User: A tryptophan on one of the target's strands lies against the first helix of a 72-residue minibinder. The target is a Bet v I/Major latex protein domain-containing protein from Hevea brasiliensis.

Target sequence: MALVGKLETEIEVKSSAEKFFSTYRAKAHIVPKTHHENLLSVEVHEGDLYSSGSIKQWTFNLDGKVHTLKGKIHVDEEKKSVTSVTVEGEILNNYKSFNVTIQVIPKNEGSLVKWIWEYEKVSLDIPDPKKFQDLAINVT

Starting binder: SDEDEDEEELEKQMLIVMMPVLIEAIIFMALRPAEEDGEIDEEEEEEILEEIREIANALLSYMQEYLKELNQ

Predicted structure:
């Protein structure tokens, strides 16, 4: 019923934040090299590659079609969270706003990786994007 | 049908929206230099960007394949 929505998903991982996110480097080597380039470019429009508050334009090739997204990042070092705020992109055809946060909460053994989606729909006909939860579980 | 095409389009937008934040988390938590050389020269920056491209290409290929299986 509401236009403003929020989805959350928590995944337990067996390592610290640094070790967990470092595994994506190793995973890139395991994937078969039958892939074509899916990420065409990352352009820094404001700030730099590492800075909180920077604005980057991402260009993707998915199924032979080019898609562009401009996002502003916010990094909270105390909370170990990264938020991408959508500035421009096709998702905004359906949502007036769309923000995605990854937060890592340390535990005695391992960590809890929390995904948070915060959005406002352009109309009530737009569904809640529940498949984000499945994707987050699968990729994390 | 029209509903199947709308769902497929939304799934692509989900991938497009999720990849930047995941890559930014990888940059912030794993790739960002922790070393005393605070600044990155142009060659080091290019190496990091190439690694980001490799990671993103692998993730996008994997997630697209997963979505195909999920829609089975």
């Amino acid at each position: 019923m509401a236009l403003v929505g929020k989805l959350e998903t928590e995944i337990e991982v067996k390592s610290s934040a640094e070790k967990f996110f470092s595994t994506y480097r190793a995973k890139a080597h395991i994937v078969p090299k039958t892939h074509h380039e899916n990420l065409l470019s990352v352009e820094v429009h404001e700030g730099d590659l590492y800075s909180s508050g920077s604005i980057k334009q991402w260009t993707f090739n998915l199924d032979g079609k080019v898609h562009t997204l401009k996002g502003k990042i916010h990094v909270d070092e105390e909370k170990k969270s990264v938020t991408s705020v959508t500035v421009e992109g096709e998702i905004l055809n359906n949502y007036k706003s769309f923000n995605v946060t990854i937060q890592v909460i340390p535990k005695n053994e391992g960590s809890l990786v929390k995904w948070i989606w915060e959005y406002e729909k352009v109309s009530l006909d737009i569904p809640d994007p529940k498949k984000f939860q499945d994707l987050a579980i699968n990729v994390t | 049908s029209d509903e199947d095409e709308d769902e497929e389009e939304l799934e692509k937008q989900m991938l497009i929206v999720m990849m930047p934040v995941l890559i930014e988390a990888i940059i912030f938590m794993a790739l960002r230099p922790a070393e005393e050389d605070g600044e990155i020269d142009e060659e080091e920056e290019e190496e990091i960007l190439e690694e980001i491209r490799e990671i993103a290409n692998a993730l996008l290929s994997y997630m697209q394949e997963y979505l195909k299986e999920l829609n089975q």

What surrounds that tryptophan?

Reply: The target's Trp58 belongs to a largely hydrophobic site of strands and helices. The binder's first helix runs through it, with the second alongside. All structures here are models, and every verdict on binding is a prediction from them, with nothing measured.

User: I'll name binder residues as the ones mutated and target residues as their contacts, comparing each trial with the best design so far. What about tyrosine in place of Met19, which touches Phe60, and lysine in place of Leu60, which touches Asn38 and Phe60?

Reply: The pair is predicted to diminish binding sharply, and no reliable pose emerges. A bulky ring or a charge may fit poorly beside the target's Phe60.

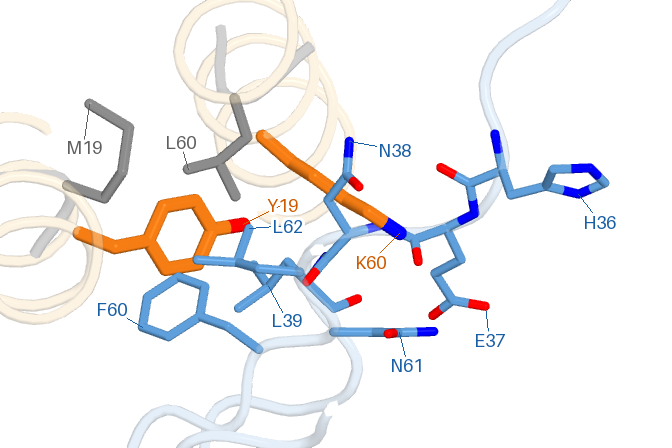
Tyrosine at 19 and lysine at 60, overlaid on the earlier pose near target Asn38 and Phe60, with old side chains gray, new ones orange and target residues blue. Here and below, any dashes link polar atoms that lie close in one sampled model; a bond that most other predictions lack is treated as absent in the text.

User: Next is tyrosine in place of Met18, which meets Trp115, Phe132, Leu135 and Ala136, with methionine in place of Ser61, which hydrogen-bonds to His35.

Reply: Predicted binding diminishes greatly. The binder shifts, Tyr18 leaves Trp115 and hydrogen-bonds to Tyr95, and Met61 trades the His35 bond for contact with Val31. A rigid ring may not fit where flexible methionine does.

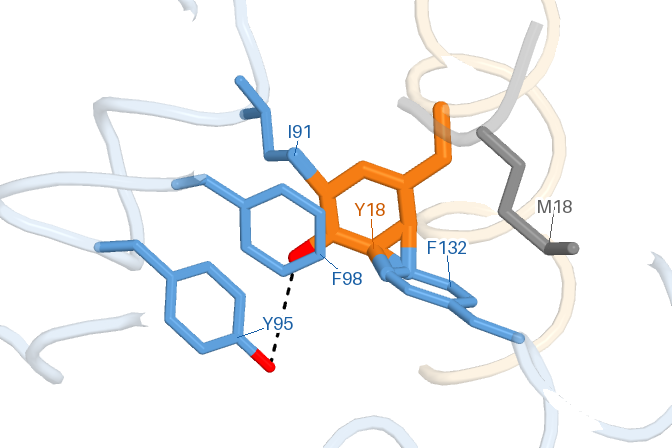
Tyrosine at 18 near target Ile91, Tyr95, Phe98 and Phe132, with the old binder overlaid on the new pose.

User: And alanine in place of Leu22, which contacts Phe21, Tyr24, Ile102, Trp115 and Val139, plus leucine in place of Ile55, beside Tyr24 and Arg25?

Reply: This is predicted to diminish binding. Ala22 makes no lasting contact, and Leu55 keeps only Arg25. The smaller alanine probably leaves a hydrophobic pocket unfilled.

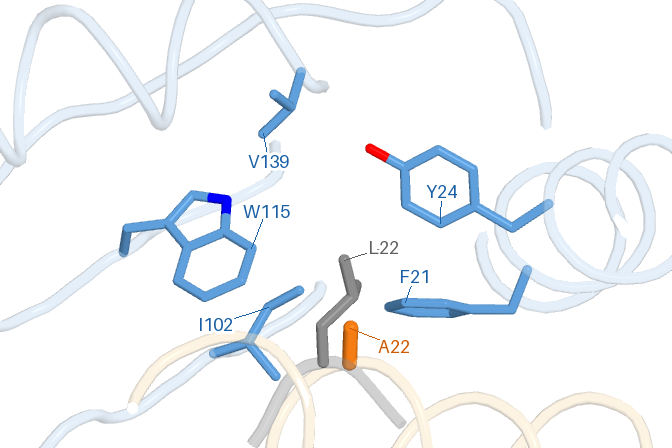
Alanine at 22 among target Phe21, Tyr24, Ile102, Trp115 and Val139.

User: Consider histidine in place of Glu7, serine in place of Leu15 and phenylalanine in place of Tyr66. Glu7 forms a salt bridge with Lys131, Leu15 touches Leu135, and Tyr66 touches Leu135 and Asn138.

Reply: Together they are predicted to diminish binding severely, leaving no dependable pose. Losing both a charge pair and nonpolar cover for Leu135 could explain it.

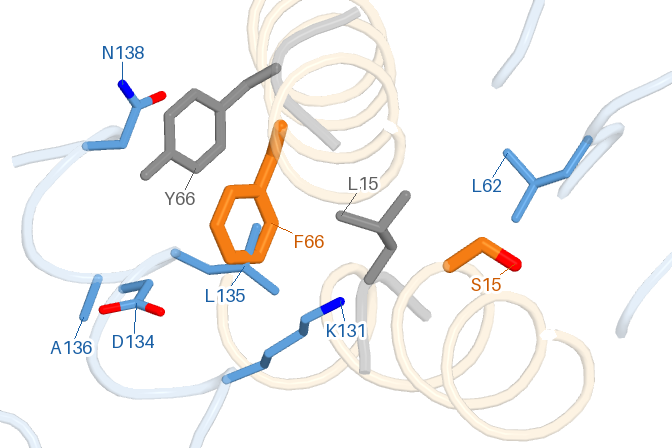
Serine at 15 and phenylalanine at 66, overlaid on the earlier pose near target Leu135 and Asn138.

User: What of isoleucine in place of Met14, valine in place of Ile52 and glutamine in place of Asn57? Met14 meets Pro129, Lys131, Phe132 and Leu135, Ile52 grazes Leu39 and Leu49, and Asn57 hydrogen-bonds to the backbone of Asn38 and Leu39.

Reply: These are predicted to boost binding, and all three carry forward. Ile14 keeps Pro129 and Phe132 while reaching Ile91 and Phe98. Gln57 retains the backbone bonds, and Val52 has no stable contact. Branched isoleucine may suit that nonpolar cluster better, though its contribution isn't isolated.

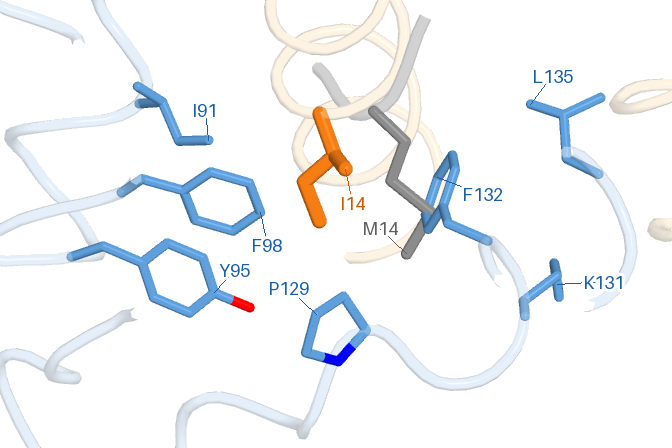
Isoleucine at 14 near target Ile91, Phe98, Pro129 and Phe132.

User: How about valine in place of Pro20, now touching Trp58, and tyrosine in place of Phe28, against Val75, Glu77, Lys80 and Val82?

Reply: The models predict a boost to binding, so both join the best design so far. Val20 contacts Trp58, Phe60 and Leu69, while Tyr28 hydrogen-bonds to Glu77. Removing a mid-helix proline restores a backbone hydrogen-bond donor and may steady the helix, but either mutation could contribute.

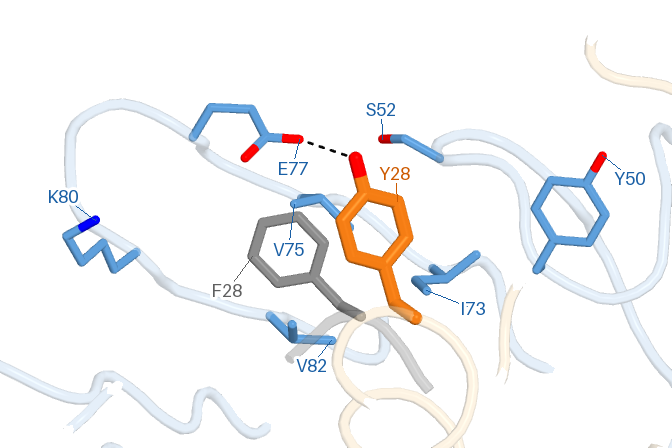
Tyrosine at 28 near target Val75, Glu77, Lys80 and Val82.

User: Take glutamate in place of Pro33, a loop residue touching Tyr50, and leucine in place of Glu45, which skims Leu49.

Reply: Binding is predicted to stay about level, so neither is kept. Glu33 only brushes Glu18, Phe21 and Ser22, while Leu45 picks up Tyr50, possibly compensating.

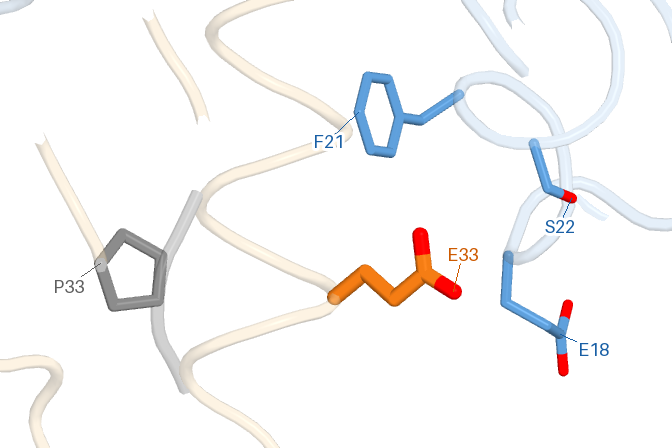
Glutamate at 33 near target Glu18, Phe21 and Ser22, with the old binder overlaid on the new pose.

User: What about phenylalanine in place of Ile26, which lies against Phe21 and Tyr24, and tyrosine in place of Glu51, which forms a salt bridge with Arg25?

Reply: That combination is predicted to diminish binding. Phe26 exchanges Tyr24 for Arg25, and Tyr51 hydrogen-bonds to Arg25 without pairing charges. The binder's Leu22 and Ala30 also lose the target's Phe21, so the larger ring may disturb its neighbours.

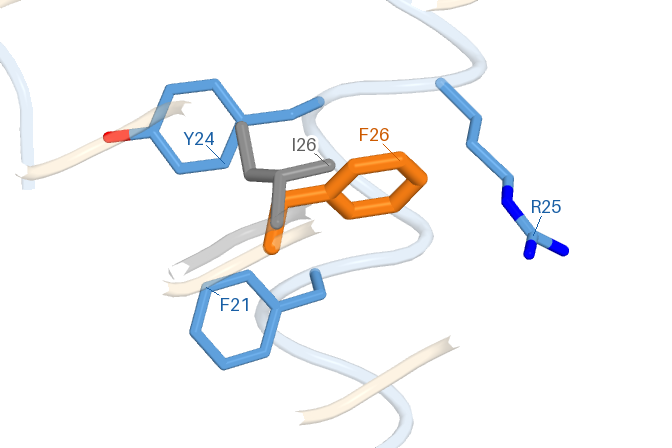
Phenylalanine at 26 beside target Phe21, Tyr24 and Arg25.

User: Suppose we put leucine in place of Gln13, which hydrogen-bonds to Glu90 and the Ile91 backbone, and phenylalanine in place of Met29, which touches Phe21.

Reply: Predicted binding hardly moves, and they aren't adopted. Leu13 lies against His67, Glu90 and Ile91, and Phe29 adds Val75, Lys80 and Val82. Extra packing may offset the lost hydrogen bonds.

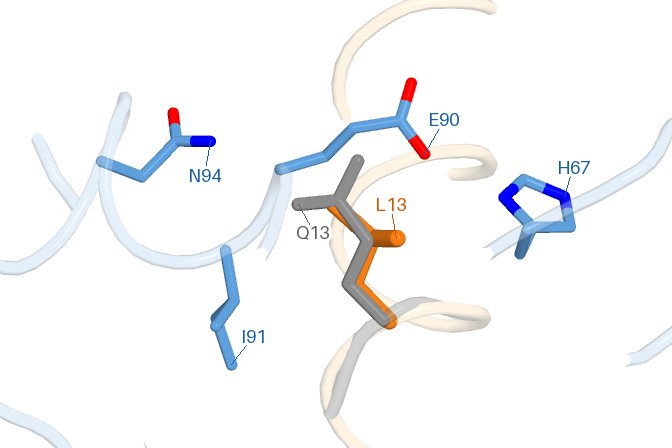
Leucine at 13 near target His67, Glu90 and Ile91.

User: Now methionine in place of Ala25, phenylalanine in place of Tyr28 and leucine in place of Ile48. Ala25 touches Phe21 and Val82, Tyr28 bonds to Glu77, and Ile48 touches Leu49.

Reply: No real change in binding is predicted, so the best design so far stands. Met25 adds Ser81 and Ile102, Phe28 regains Lys80 and Val82, and Leu48 keeps its contact. The Glu77 hydrogen bond seems dispensable, at least in this company.

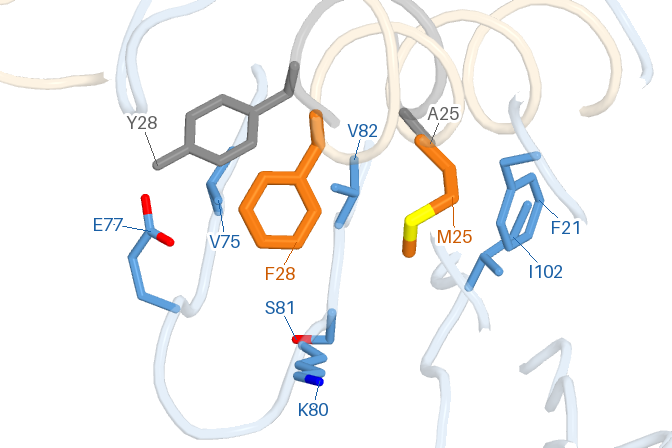
Methionine at 25 and phenylalanine at 28 near target Phe21, Glu77, Val82 and Ile102.

User: And asparagine in place of Leu15, against Leu135, with phenylalanine in place of Leu59, against Tyr24?

Reply: They are predicted to diminish binding. Asn15 only grazes Phe132 and Leu135, although Phe59 adds Lys27 and Ala28. As with serine earlier, a polar residue at 15 probably covers Leu135 poorly.

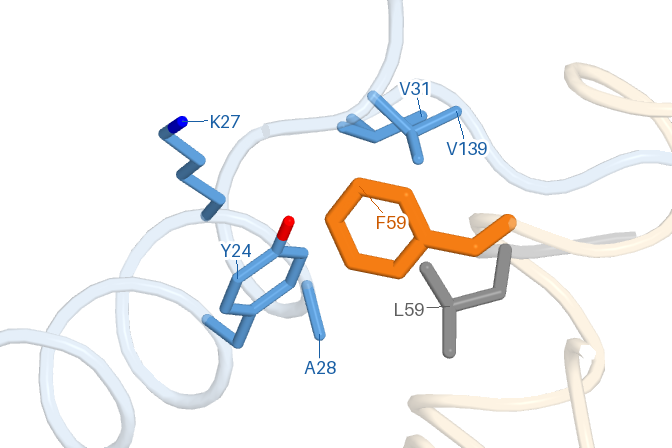
Phenylalanine at 59 near target Tyr24, Lys27 and Ala28.

User: Next come aspartate in place of Glu11, leucine in place of Ile16 and tyrosine in place of Ala58. Glu11 pairs with Lys131, Ile16 meets Phe60, Leu62, His67 and Leu69, and Ala58 touches Ala28 and Val31.

Reply: These leave predicted binding much the same and aren't retained. Asp11 preserves the salt bridge, Leu16 loses only Leu69, and Tyr58 adds Lys27. The main chemistry survives, which likely explains the tie.

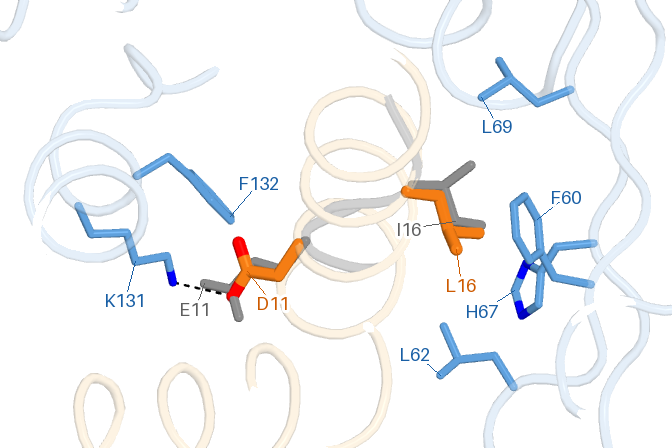
Aspartate at 11 and leucine at 16 near target Lys131, Phe60, Leu62 and His67.

User: What about tryptophan in place of that same Ile16, alanine in place of Val21 and phenylalanine in place of Leu60? Val21 contacts strand residues including Val82, Val100, Ile102 and Trp115, while Leu60 touches Asn38 and Leu62.

Reply: Binding is predicted to hold roughly steady, and nothing carries forward. Trp16 keeps only Leu62, Ala21 only Val100, and Phe60 the same partners as leucine. The contacts don't explain why so much lost packing costs so little.

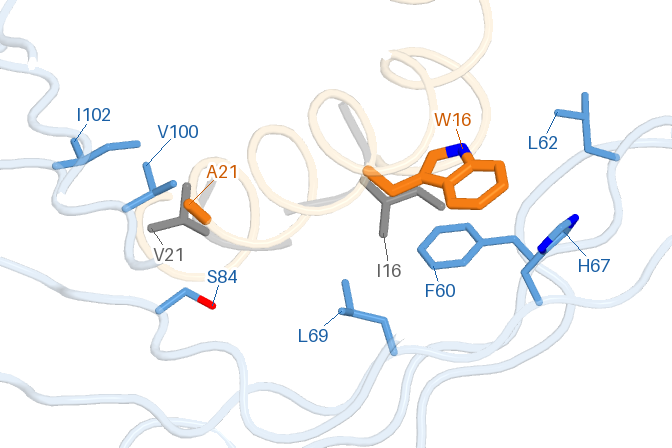
Tryptophan at 16 and alanine at 21 near target Leu62, Val100 and Ile102.

User: Then histidine in place of Gln13, with its bonds to Glu90 and Ile91, and methionine in place of Arg32, which touches Tyr50?

Reply: The prediction is essentially unchanged binding, so neither stays. His13 still hydrogen-bonds to Glu90, and Met32 still meets Tyr50. Given the leucine result, position 13 appears tolerant.

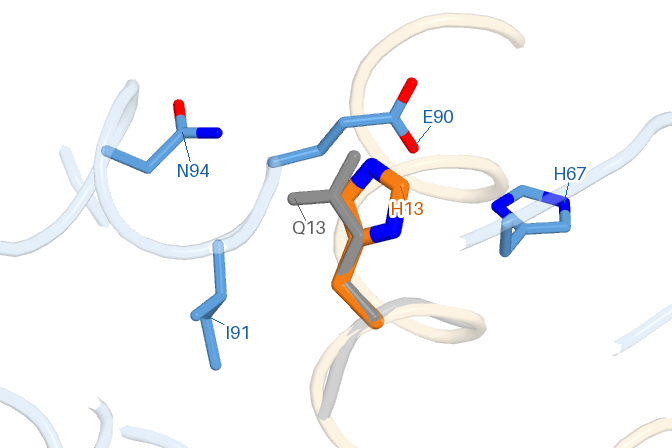
Histidine at 13 near target Glu90 and Ile91.

User: Take tyrosine in place of Met18, now touching Trp115, Trp117, Phe132, Leu135 and Ala136, with alanine in place of Ile26, beside Phe21 and Tyr24.

Reply: This is predicted to diminish binding drastically. Tyr18 hydrogen-bonds to the Ala136 backbone but loses Phe132, and Ala26 loses Tyr24. Both trials with Tyr18 fare very poorly, suggesting a mismatched pocket, though each includes another mutation.

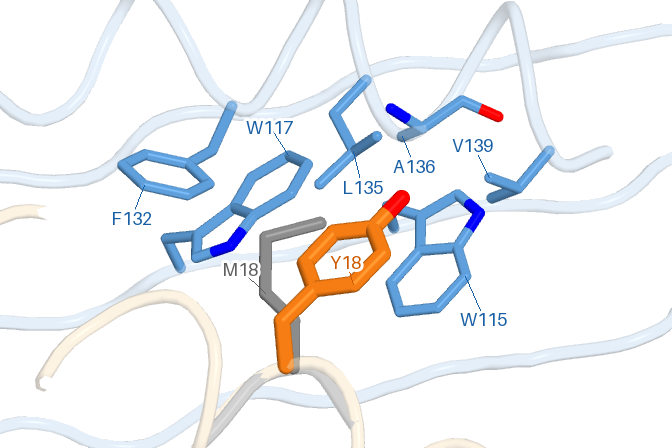
Tyrosine at 18 among target Trp115, Trp117, Phe132, Leu135 and Ala136.

User: How about glycine in place of Lys12, alanine in place of Ile14 and glutamate in place of Ser61? Lys12 pairs with Asp63 and touches Leu62 and His67, Ile14 meets Phe98, Pro129 and Phe132, and Ser61 skims Asn38.

Reply: Diminished binding is predicted. Gly12 has no persistent contact, Ala14 loses Pro129, and Glu61 makes only glancing contacts. The lost salt bridge, thinner packing and glycine's tendency to loosen helices may all contribute.

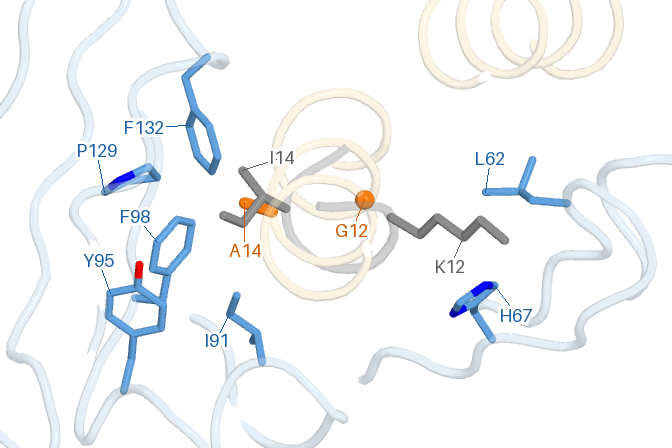
Glycine at 12 and alanine at 14 near target Leu62, His67, Phe98 and Phe132.

User: Which design is best overall, and what does this target want?

Reply: The best carries Ile14, Val20, Tyr28, Val52 and Gln57. It is predicted to bind better than the start, with a confidently modelled interface.

Final binder: SDEDEDEEELEKQILIVMMVVLIEAIIYMALRPAEEDGEIDEEEEEEILEEVREIAQALLSYMQEYLKELNQ

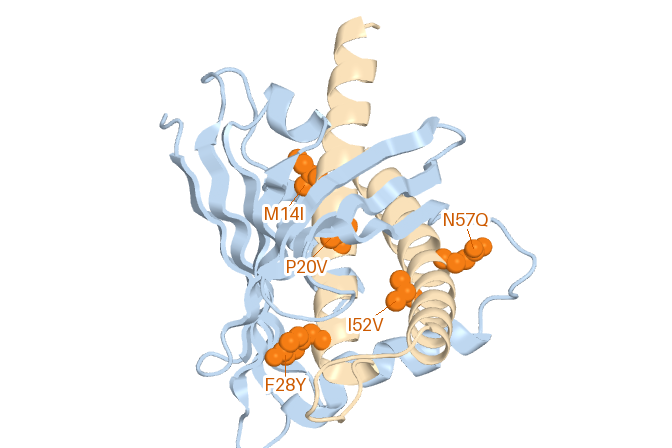
The final complex, with the target pale blue, the binder pale orange and side chains differing from the start as orange spheres.

The predictions favor well-fitted nonpolar side chains along the binder's first helix: Ile14 against the target's Phe98 and Phe132, Leu15 against Leu135, Met18 by Trp115 and Trp117, Val20 by Trp58 and Phe60, and Leu22 and Ile26 against Phe21 and Tyr24. Around them, the favored design pairs binder Lys12 with Asp63, Glu51 with Arg25, and an acid at 11 with Lys131. Binder positions 13, 16 and 21 appear tolerant, and either phenylalanine or tyrosine serves at 28.

Since mutations come in groups, the cautions are inferences. The predictions disfavor tyrosine at 18, polar residues at 15, alanine at 14 or 22, a much larger or smaller residue at 26, glycine at 12, and tyrosine at 19 combined with lysine at 60.